The target is a DUF488 family protein from Gammaproteobacteria. The site considered here combines a helical face, where small nonpolar side chains lie among charged and polar ones, with a neighboring, largely hydrophobic loop.

Target sequence: MSINKVTLQRVYDVEPPYQANTFLVDRLWPRGISKARLEGVVWLKEVAPDNALRQWFHQHLDWPEFVIRYRAQLNNSTAWEPLLAVLKQQPITLLYGSRDEQNNQAVVLRDFLLSKL

Starting sequence of the 73-residue minibinder: SVAEKIVADMSRRELDAFIKMLAEQFDLEPEEIEGMSDEEAERFIERVERKYSPEFAEIVKAALRKWLEEKRQ

The predicted pose of the binder on its target:
Amino acid sequence: MSINKVTLQRVYDVEPPYQANTFLVDRLWPRGISKARLEGVVWLKEVAPDNALRQWFHQHLDWPEFVIRYRAQLNNSTAWEPLLAVLKQQPITLLYGSRDEQNNQAVVLRDFLLSKL
Amino acid sequence: SVAEKIVADMSRRELDAFIKMLAEQFDLEPEEIEGMSDEEAERFIERVERKYSPEFAEIVKAALRKWLEEKRQ
Repeated sequence: MSINKVTLQRVYDVEPPYQANTFLVDRLWPRGISKARLEGVVWLKEVAPDNALRQWFHQHLDWPEFVIRYRAQLNNSTAWEPLLAVLKQQPITLLYGSRDEQNNQAVVLRDFLLSKL
Repeated sequence: SVAEKIVADMSRRELDAFIKMLAEQFDLEPEEIEGMSDEEAERFIERVERKYSPEFAEIVKAALRKWLEEKRQ
């Protein structure tokens, strides 16, 4: 039983079929990915960093500060709560588009969700 | 079932957030979901199953039942 487990996968590295409870957590649809390729995946763009935070990070490239600001965004939103509700009973998978597999929003979101358990 | 367990564990706030997320996936407002007839809801669940999976559709079905019951109180 792998309850309370969050798996992170880069969207460009996976193909259907997907595990149950797989969510795409990018604000923008991943470039070059068809709708058919993500059949079965729930696109939760509202849980992803908003446009202002994305623009800020693009200009400053300050990862520790990004983490602080994204967690503040999450704390002021309910968009993550469906993920937590499922996670309490079942493992989930978060898909992300960034090529930085260590410093991306899905890592921050995973840690945030785990902290709420 | 697993779906029923997930939903039974949801608070009112979590359930509302789940329904809001679901509505957004289909370009609906929560009020449109609340107003569905039994037949419309059944067809909606079939759309969820086709778009995502049988497992997710079971979660949605349980969530809709609970959410509508709470709205009618």

All structures and outcomes here are computed, so rankings reflect predicted interfaces and not measured affinities.

At the outset, the binder's first helix lies against target Gln89 and Gln90. Its second helix runs past target Lys88, Glu81 and Pro82 toward Trp43, Leu44 and Glu46, while its fifth helix and the preceding loop cover target Ala20, Val41 and Val42. Each step makes one swap in the best design so far, and only a swap that ranks better is carried forward.

The first step changes Glu55 to Arg in the binder's fifth helix, where the glutamate rests against target Ala20. Predicted binding is far weaker. The variant cannot be placed reliably on the target, so there are no new contacts to read. The reversed charge or the longer side chain may be at fault.

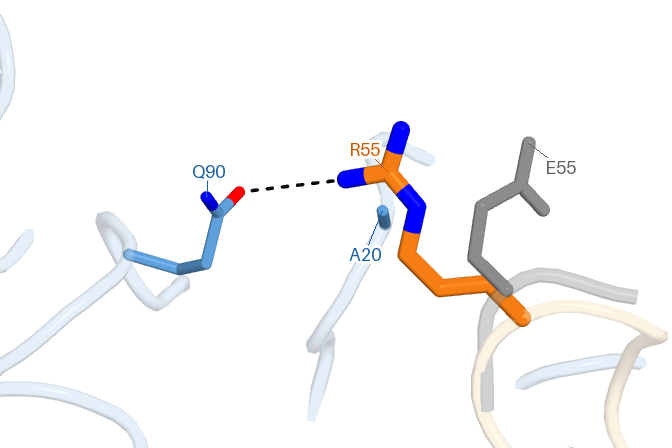
Glu55 to Arg near target Ala20 and Gln90, with the old side chain in gray, the new one in orange and target residues in blue. Throughout, dashed lines are the polar contacts of just the one model drawn; a bond that most other predictions lack is treated as absent in the text.

In the binder's second helix, Phe18 to Trp enlarges a ring that lies on target Pro82. The swap is expected to help, and it is kept. The indole holds on to Pro82 and also reaches target Ala85 and Val86, probably because small nonpolar side chains leave room for a broad, flat ring. Nearby, binder Ile6 gains target Ala85 and binder Phe56 gains target Phe23, while binder Met10, Arg13 and Ala17 lose their packing against the target helix.

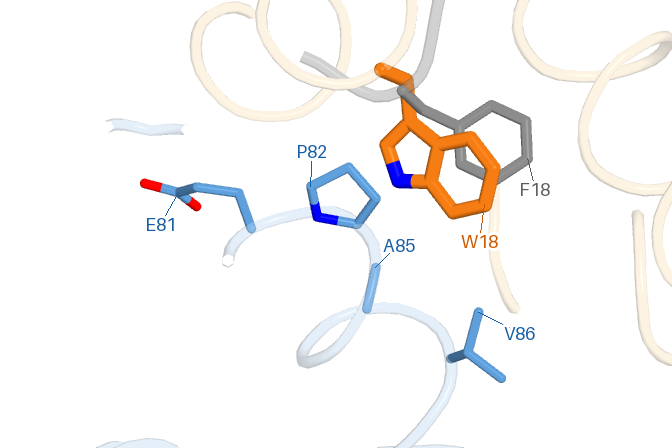
Phe18 to Trp, with target Glu81, Pro82, Ala85 and Val86.

With Trp18 in place, Lys5 to Ile replaces a residue of the binder's first helix that only grazes target Gln89. This variant ranks far worse. The isoleucine finds no lasting partner, and the binder sits differently on the target. So faint an original contact does not explain the size of the loss.

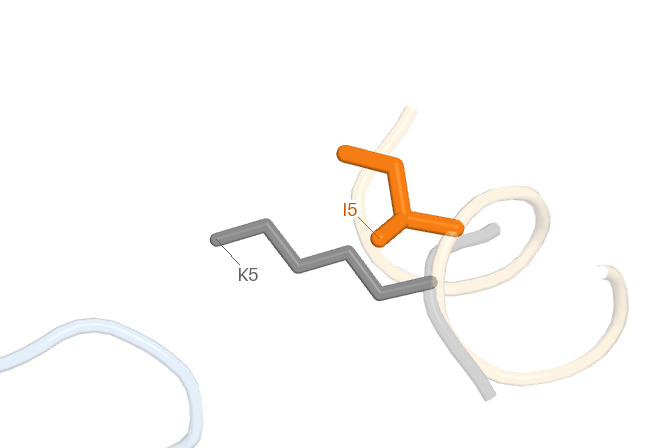
Lys5 to Ile, with the old binder laid onto the new pose and no target residue near enough to draw.

Glu55 to Ile returns to a binder residue that, in the Trp18 design, has no consistent contact with the target. Computed binding goes down sharply. The isoleucine settles against target Gln89 and Gln90, and contacts shift across the interface: binder Val2 leaves target Gln90, binder Ile6 leaves target Ala85, and the salt bridge from binder Glu14 to target Lys88 opens. The new nonpolar side chain may compete with the first helix for this end of the site.

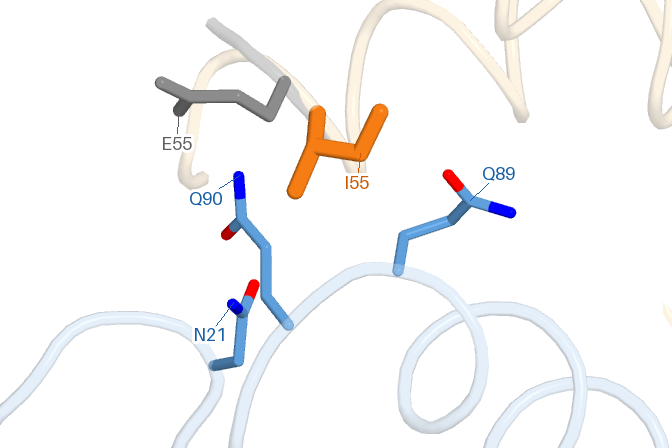
Glu55 to Ile near target Asn21, Gln89 and Gln90, with the old binder laid onto the new pose.

Asp9 to His alters a side chain in the binder's first helix that hydrogen-bonds to target Gln89. The result is expected to be a weaker binder. Histidine lies against Gln89 without the hydrogen bond, binder Ile6 loses target Ala85, and binder Arg13 loses its salt bridge to target Glu81. Simple contact seems a poor substitute for the pairing of a carboxylate with an amide.

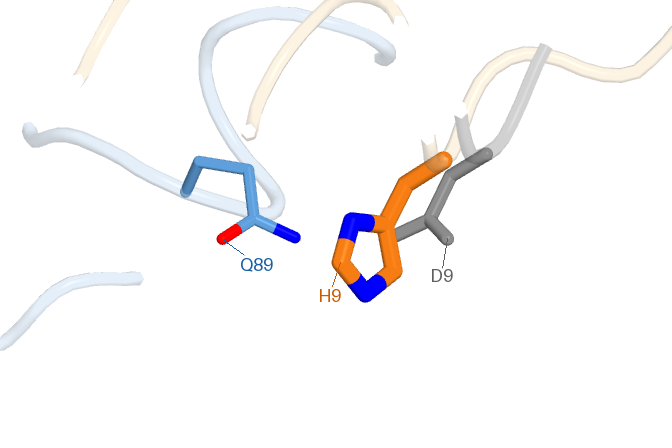
Asp9 to His beside target Gln89.

Glu24 to Gly removes a side chain from the binder's second helix that presses against target Glu46, bringing like charges together. Predicted binding is about the same, and Glu24 stays. Glycine hardly reaches Glu46. Relief from repulsion may be offset by the lost packing and by glycine's low preference for helices.

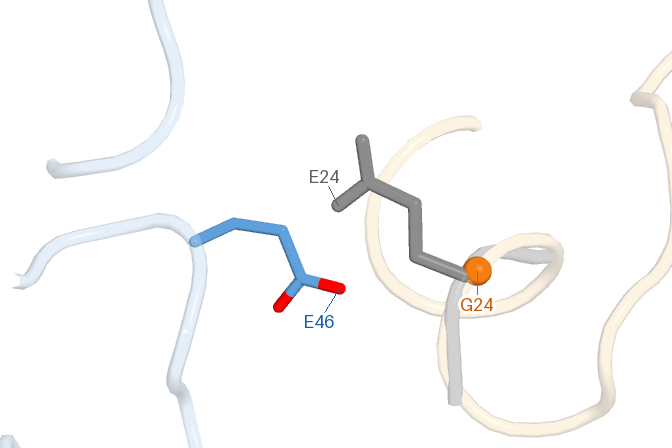
Glu24 to Gly beside target Glu46.

Lys5 to Tyr puts an aromatic ring where the binder's lysine brushes target Gln89. The swap is expected to hurt badly, and no dependable model of the complex emerges. Since isoleucine also fares poorly here, the lysine's charge or flexibility may matter to the binder itself, though the contacts cannot show this.

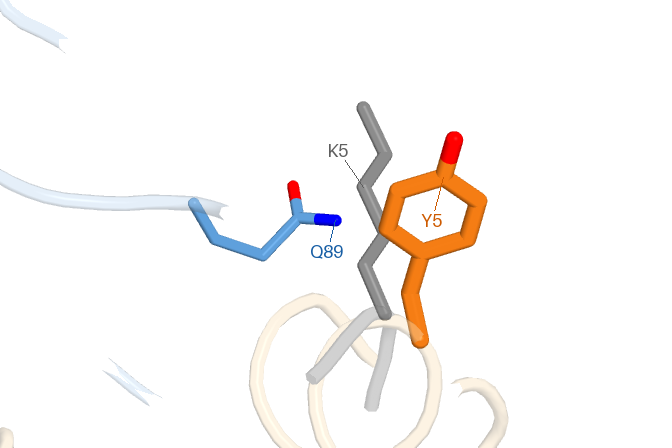
Lys5 to Tyr near target Gln89, with the variant laid onto the earlier design's pose.

The next step, Arg13 to Ile, replaces the binder's salt-bridge partner for target Glu81. Predicted binding is much weaker. Isoleucine makes no persistent contact with the target. Short, branched and uncharged, it has little to offer a carboxylate, and the lost ion pair is the likely cost.

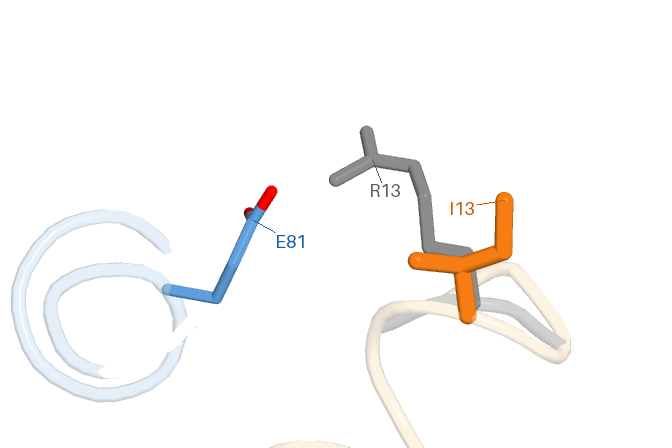
Arg13 to Ile opposite target Glu81.

One position along the binder's second helix, Glu14 to Lys reverses a charge that pairs with target Lys88 but also lies near the like charge of target Glu81. The variant ranks far worse and has no trustworthy placement. Although a lysine could in principle pair with Glu81, repulsion from target Lys88 or from the binder's neighboring arginines may outweigh that attraction.

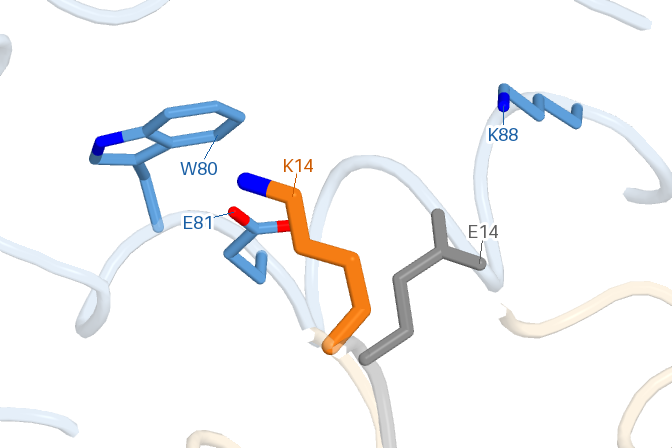
Glu14 to Lys near target Trp80, Glu81 and Lys88, with the variant laid onto the earlier design's pose.

Phe56 to Tyr adds a hydroxyl to a ring in the binder's fifth helix that sits on target Phe23 and Val42. Computed binding goes down steeply. The ring keeps those partners, while elsewhere binder Ser53 meets target Gly40, and target Glu46 trades packing with binder Glu24 for a hydrogen bond with binder Gln25. These shifts do not explain the drop, which may reflect the cost of taking a hydroxyl out of water and into a nonpolar patch.

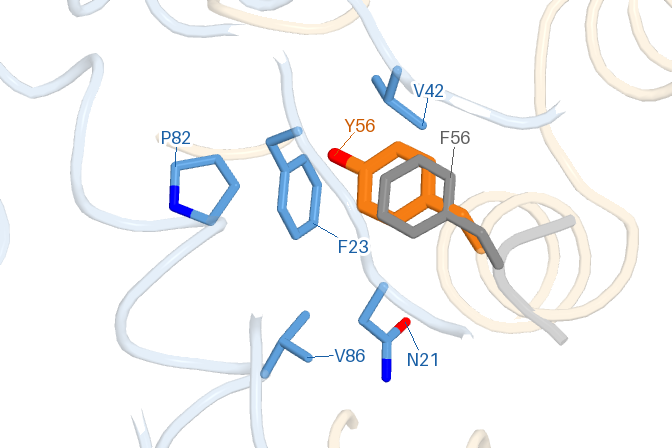
Phe56 to Tyr among target Asn21, Phe23, Val42, Pro82 and Val86.

Arg13 to Met exchanges the binder arginine that pairs with target Glu81 for a flexible, neutral side chain. This is expected to be a far weaker binder. Methionine only skims Glu81. Taken with the isoleucine variant, the result suggests that an unbranched chain is not enough and that the position needs its positive charge.

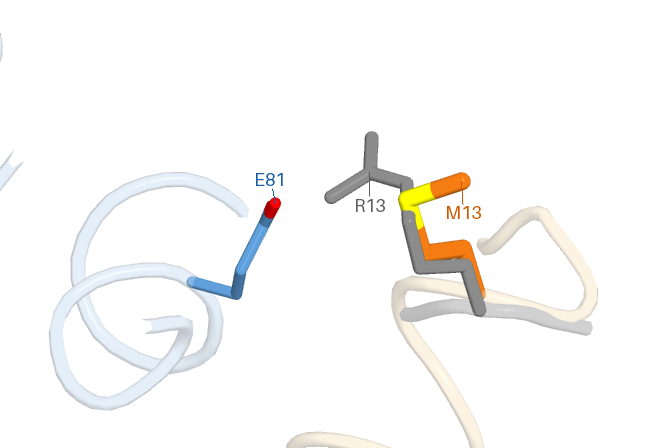
Arg13 to Met opposite target Glu81.

Phe56 to Val puts a small, branched side chain in place of the binder ring that covers target Phe23 and Val42. It ranks much worse, and its position on the target is uncertain. Valine is nonpolar, but presumably too short to fill the space that the ring occupies.

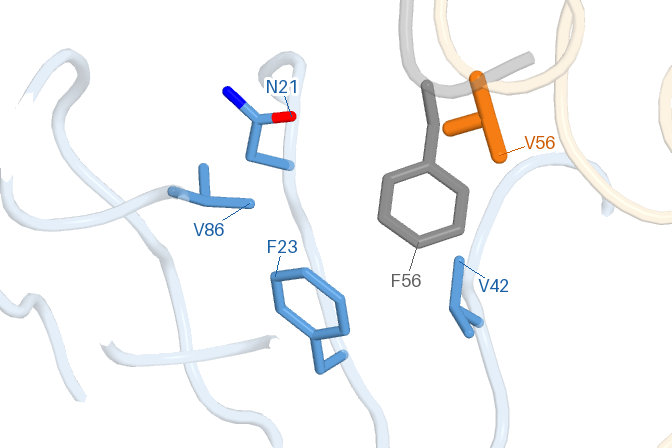
Phe56 to Val near target Asn21, Phe23, Val42 and Val86, with the variant laid onto the earlier design's pose.

Glu55 to Pro again replaces the binder glutamate that lacks a steady partner. Predicted binding is far weaker. Proline touches target Ala20 and Gln90, and binder Glu14 loses its bridge to target Lys88. Arginine, isoleucine and proline differ widely, but all remove a negative charge near the start of a helix, where such a charge is often stabilizing. That is a possible common cause, which the contacts do not establish.

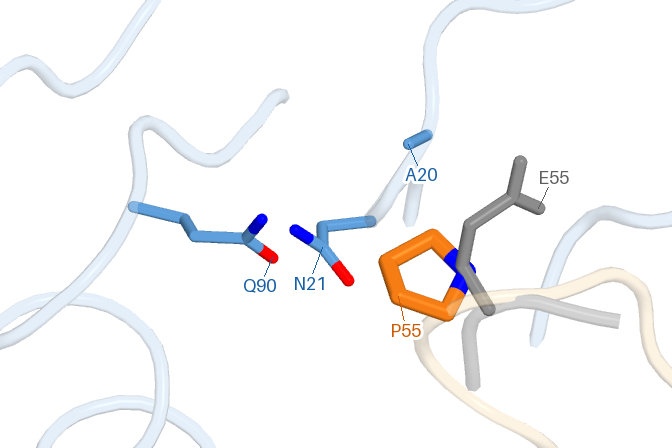
Glu55 to Pro, with target Ala20, Asn21 and Gln90.

In the binder's first helix, Ile6 to Glu changes a residue that nestles against target Ala85 and Gln89. The swap is expected to hurt severely. No reliable binding arrangement is found, plausibly because a carboxylate here would be partly cut off from water with no positive partner.

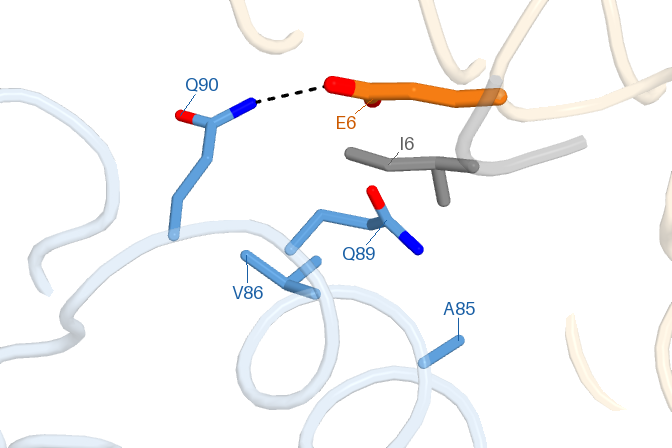
Ile6 to Glu among target Ala85, Val86, Gln89 and Gln90.

Met10 to Leu falls in the loop between the binder's first two helices, where methionine makes glancing contact with target Ala85. Computed binding goes up, and Leu10 joins Trp18 in the best design so far. Leucine touches Ala85 just as lightly, so the contacts do not account for the gain; perhaps a less flexible side chain steadies the loop. The bridge from binder Glu14 to target Lys88 disappears here too, which suggests that its loss alone does not explain the earlier setbacks.

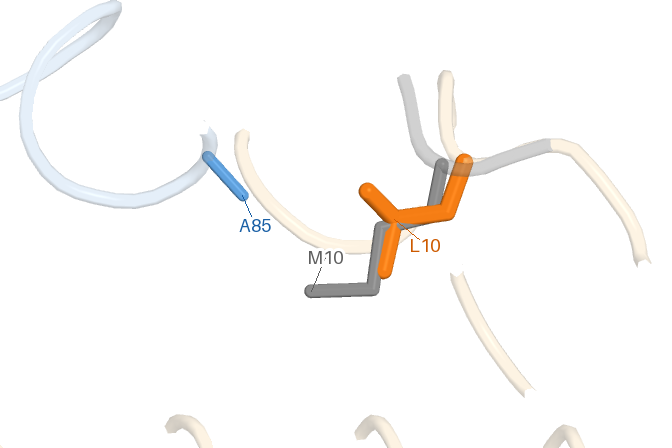
Met10 to Leu beside target Ala85.

Phe56 to Val is now made in the Leu10 design, where the binder's ring still lies on target Phe23 and Val42. Once more, predicted binding is much weaker and the complex cannot be modelled with confidence. The change in the loop apparently does nothing to relieve the need for a large side chain here.

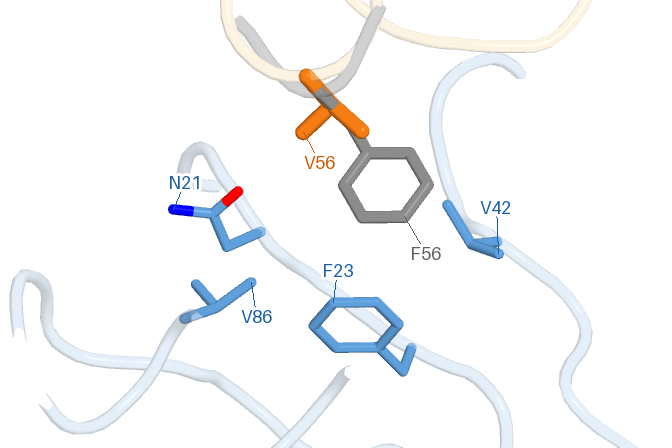
Phe56 to Val, overlaid on the earlier design's pose with target Asn21, Phe23, Val42 and Val86.

Ser53 to Pro lies in the loop leading into the binder's fifth helix, where serine just reaches target Gly40. The variant ranks better and becomes the best design so far. Proline fits against target Gly40 and Val42, and binder Gln25 gains a hydrogen bond to target Glu46. The ring probably supplies nonpolar surface for the target's loop while stiffening the binder's own.

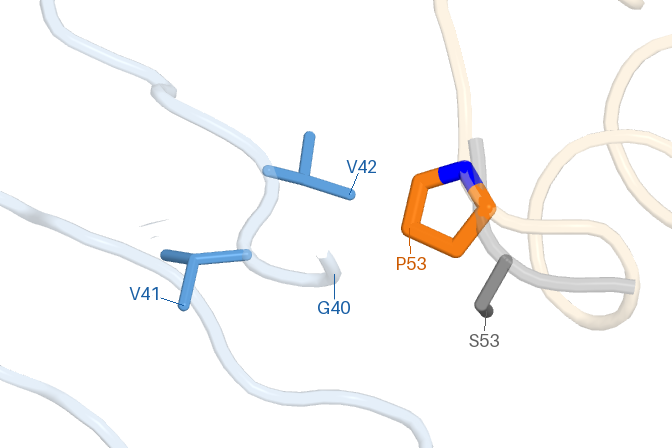
Ser53 to Pro, with target Gly40, Val41 and Val42.

Gln25 to Tyr replaces an amide in the binder's second helix that hydrogen-bonds to target Glu46 and to the backbone of target Trp43. The result is expected to be a much weaker binder. Tyrosine loses those bonds and makes only marginal contact with Trp43. Its rigid ring likely cannot put a polar group where glutamine does.

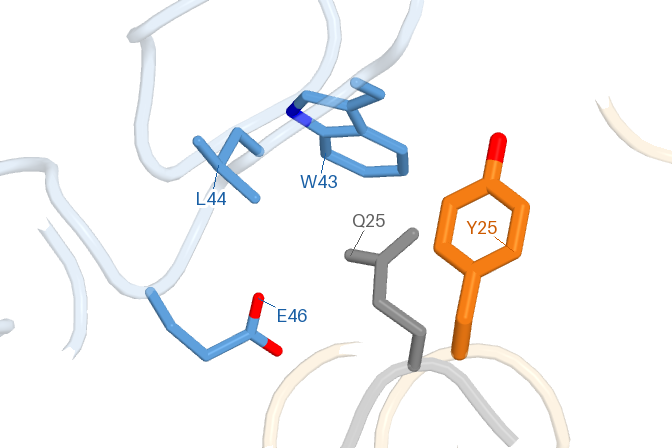
Gln25 to Tyr, with target Trp43, Leu44 and Glu46.

The best design overall carries Phe18 to Trp, Met10 to Leu and Ser53 to Pro. It ranks far better than the start, and its interface is predicted with confidence.

Final sequence: SVAEKIVADLSRRELDAWIKMLAEQFDLEPEEIEGMSDEEAERFIERVERKYPPEFAEIVKAALRKWLEEKRQ

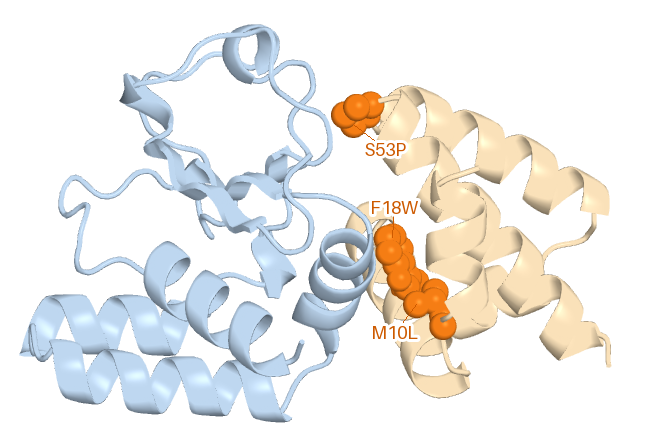
The whole final complex, with the target in pale blue, the binder in pale orange and the side chains that differ from the start as orange spheres.

Against this target, the predictions favor a nonpolar center with well-matched polar groups around it. Binder position 18 does better with a broad tryptophan ring across target Pro82, Ala85 and Val86, and position 56 prefers phenylalanine on target Phe23 and Val42. Binder Ile6 extends this surface over target Ala85 and Gln89, as Pro53 does over target Gly40 and Val42. Binder Met21 spans target Leu44 and Pro82, although no swap tests it. Among polar contacts, the models favor binder Arg13 opposite target Glu81, and the amide of binder Gln25 beside target Glu46 and the Trp43 backbone.

The binder changes to avoid, by these predictions, are a negative charge at position 6, histidine in place of the hydrogen-bonding Asp9, a nonpolar residue at 13, a positive charge at 14, a bulky ring at 25, and either a hydroxyl or a small side chain at 56. Position 24 tolerates losing its side chain even though it touches the target. By contrast, binder Lys5, Leu10 and Glu55 are favored despite little direct contact, so a residue at the rim of this interface is not necessarily free to change.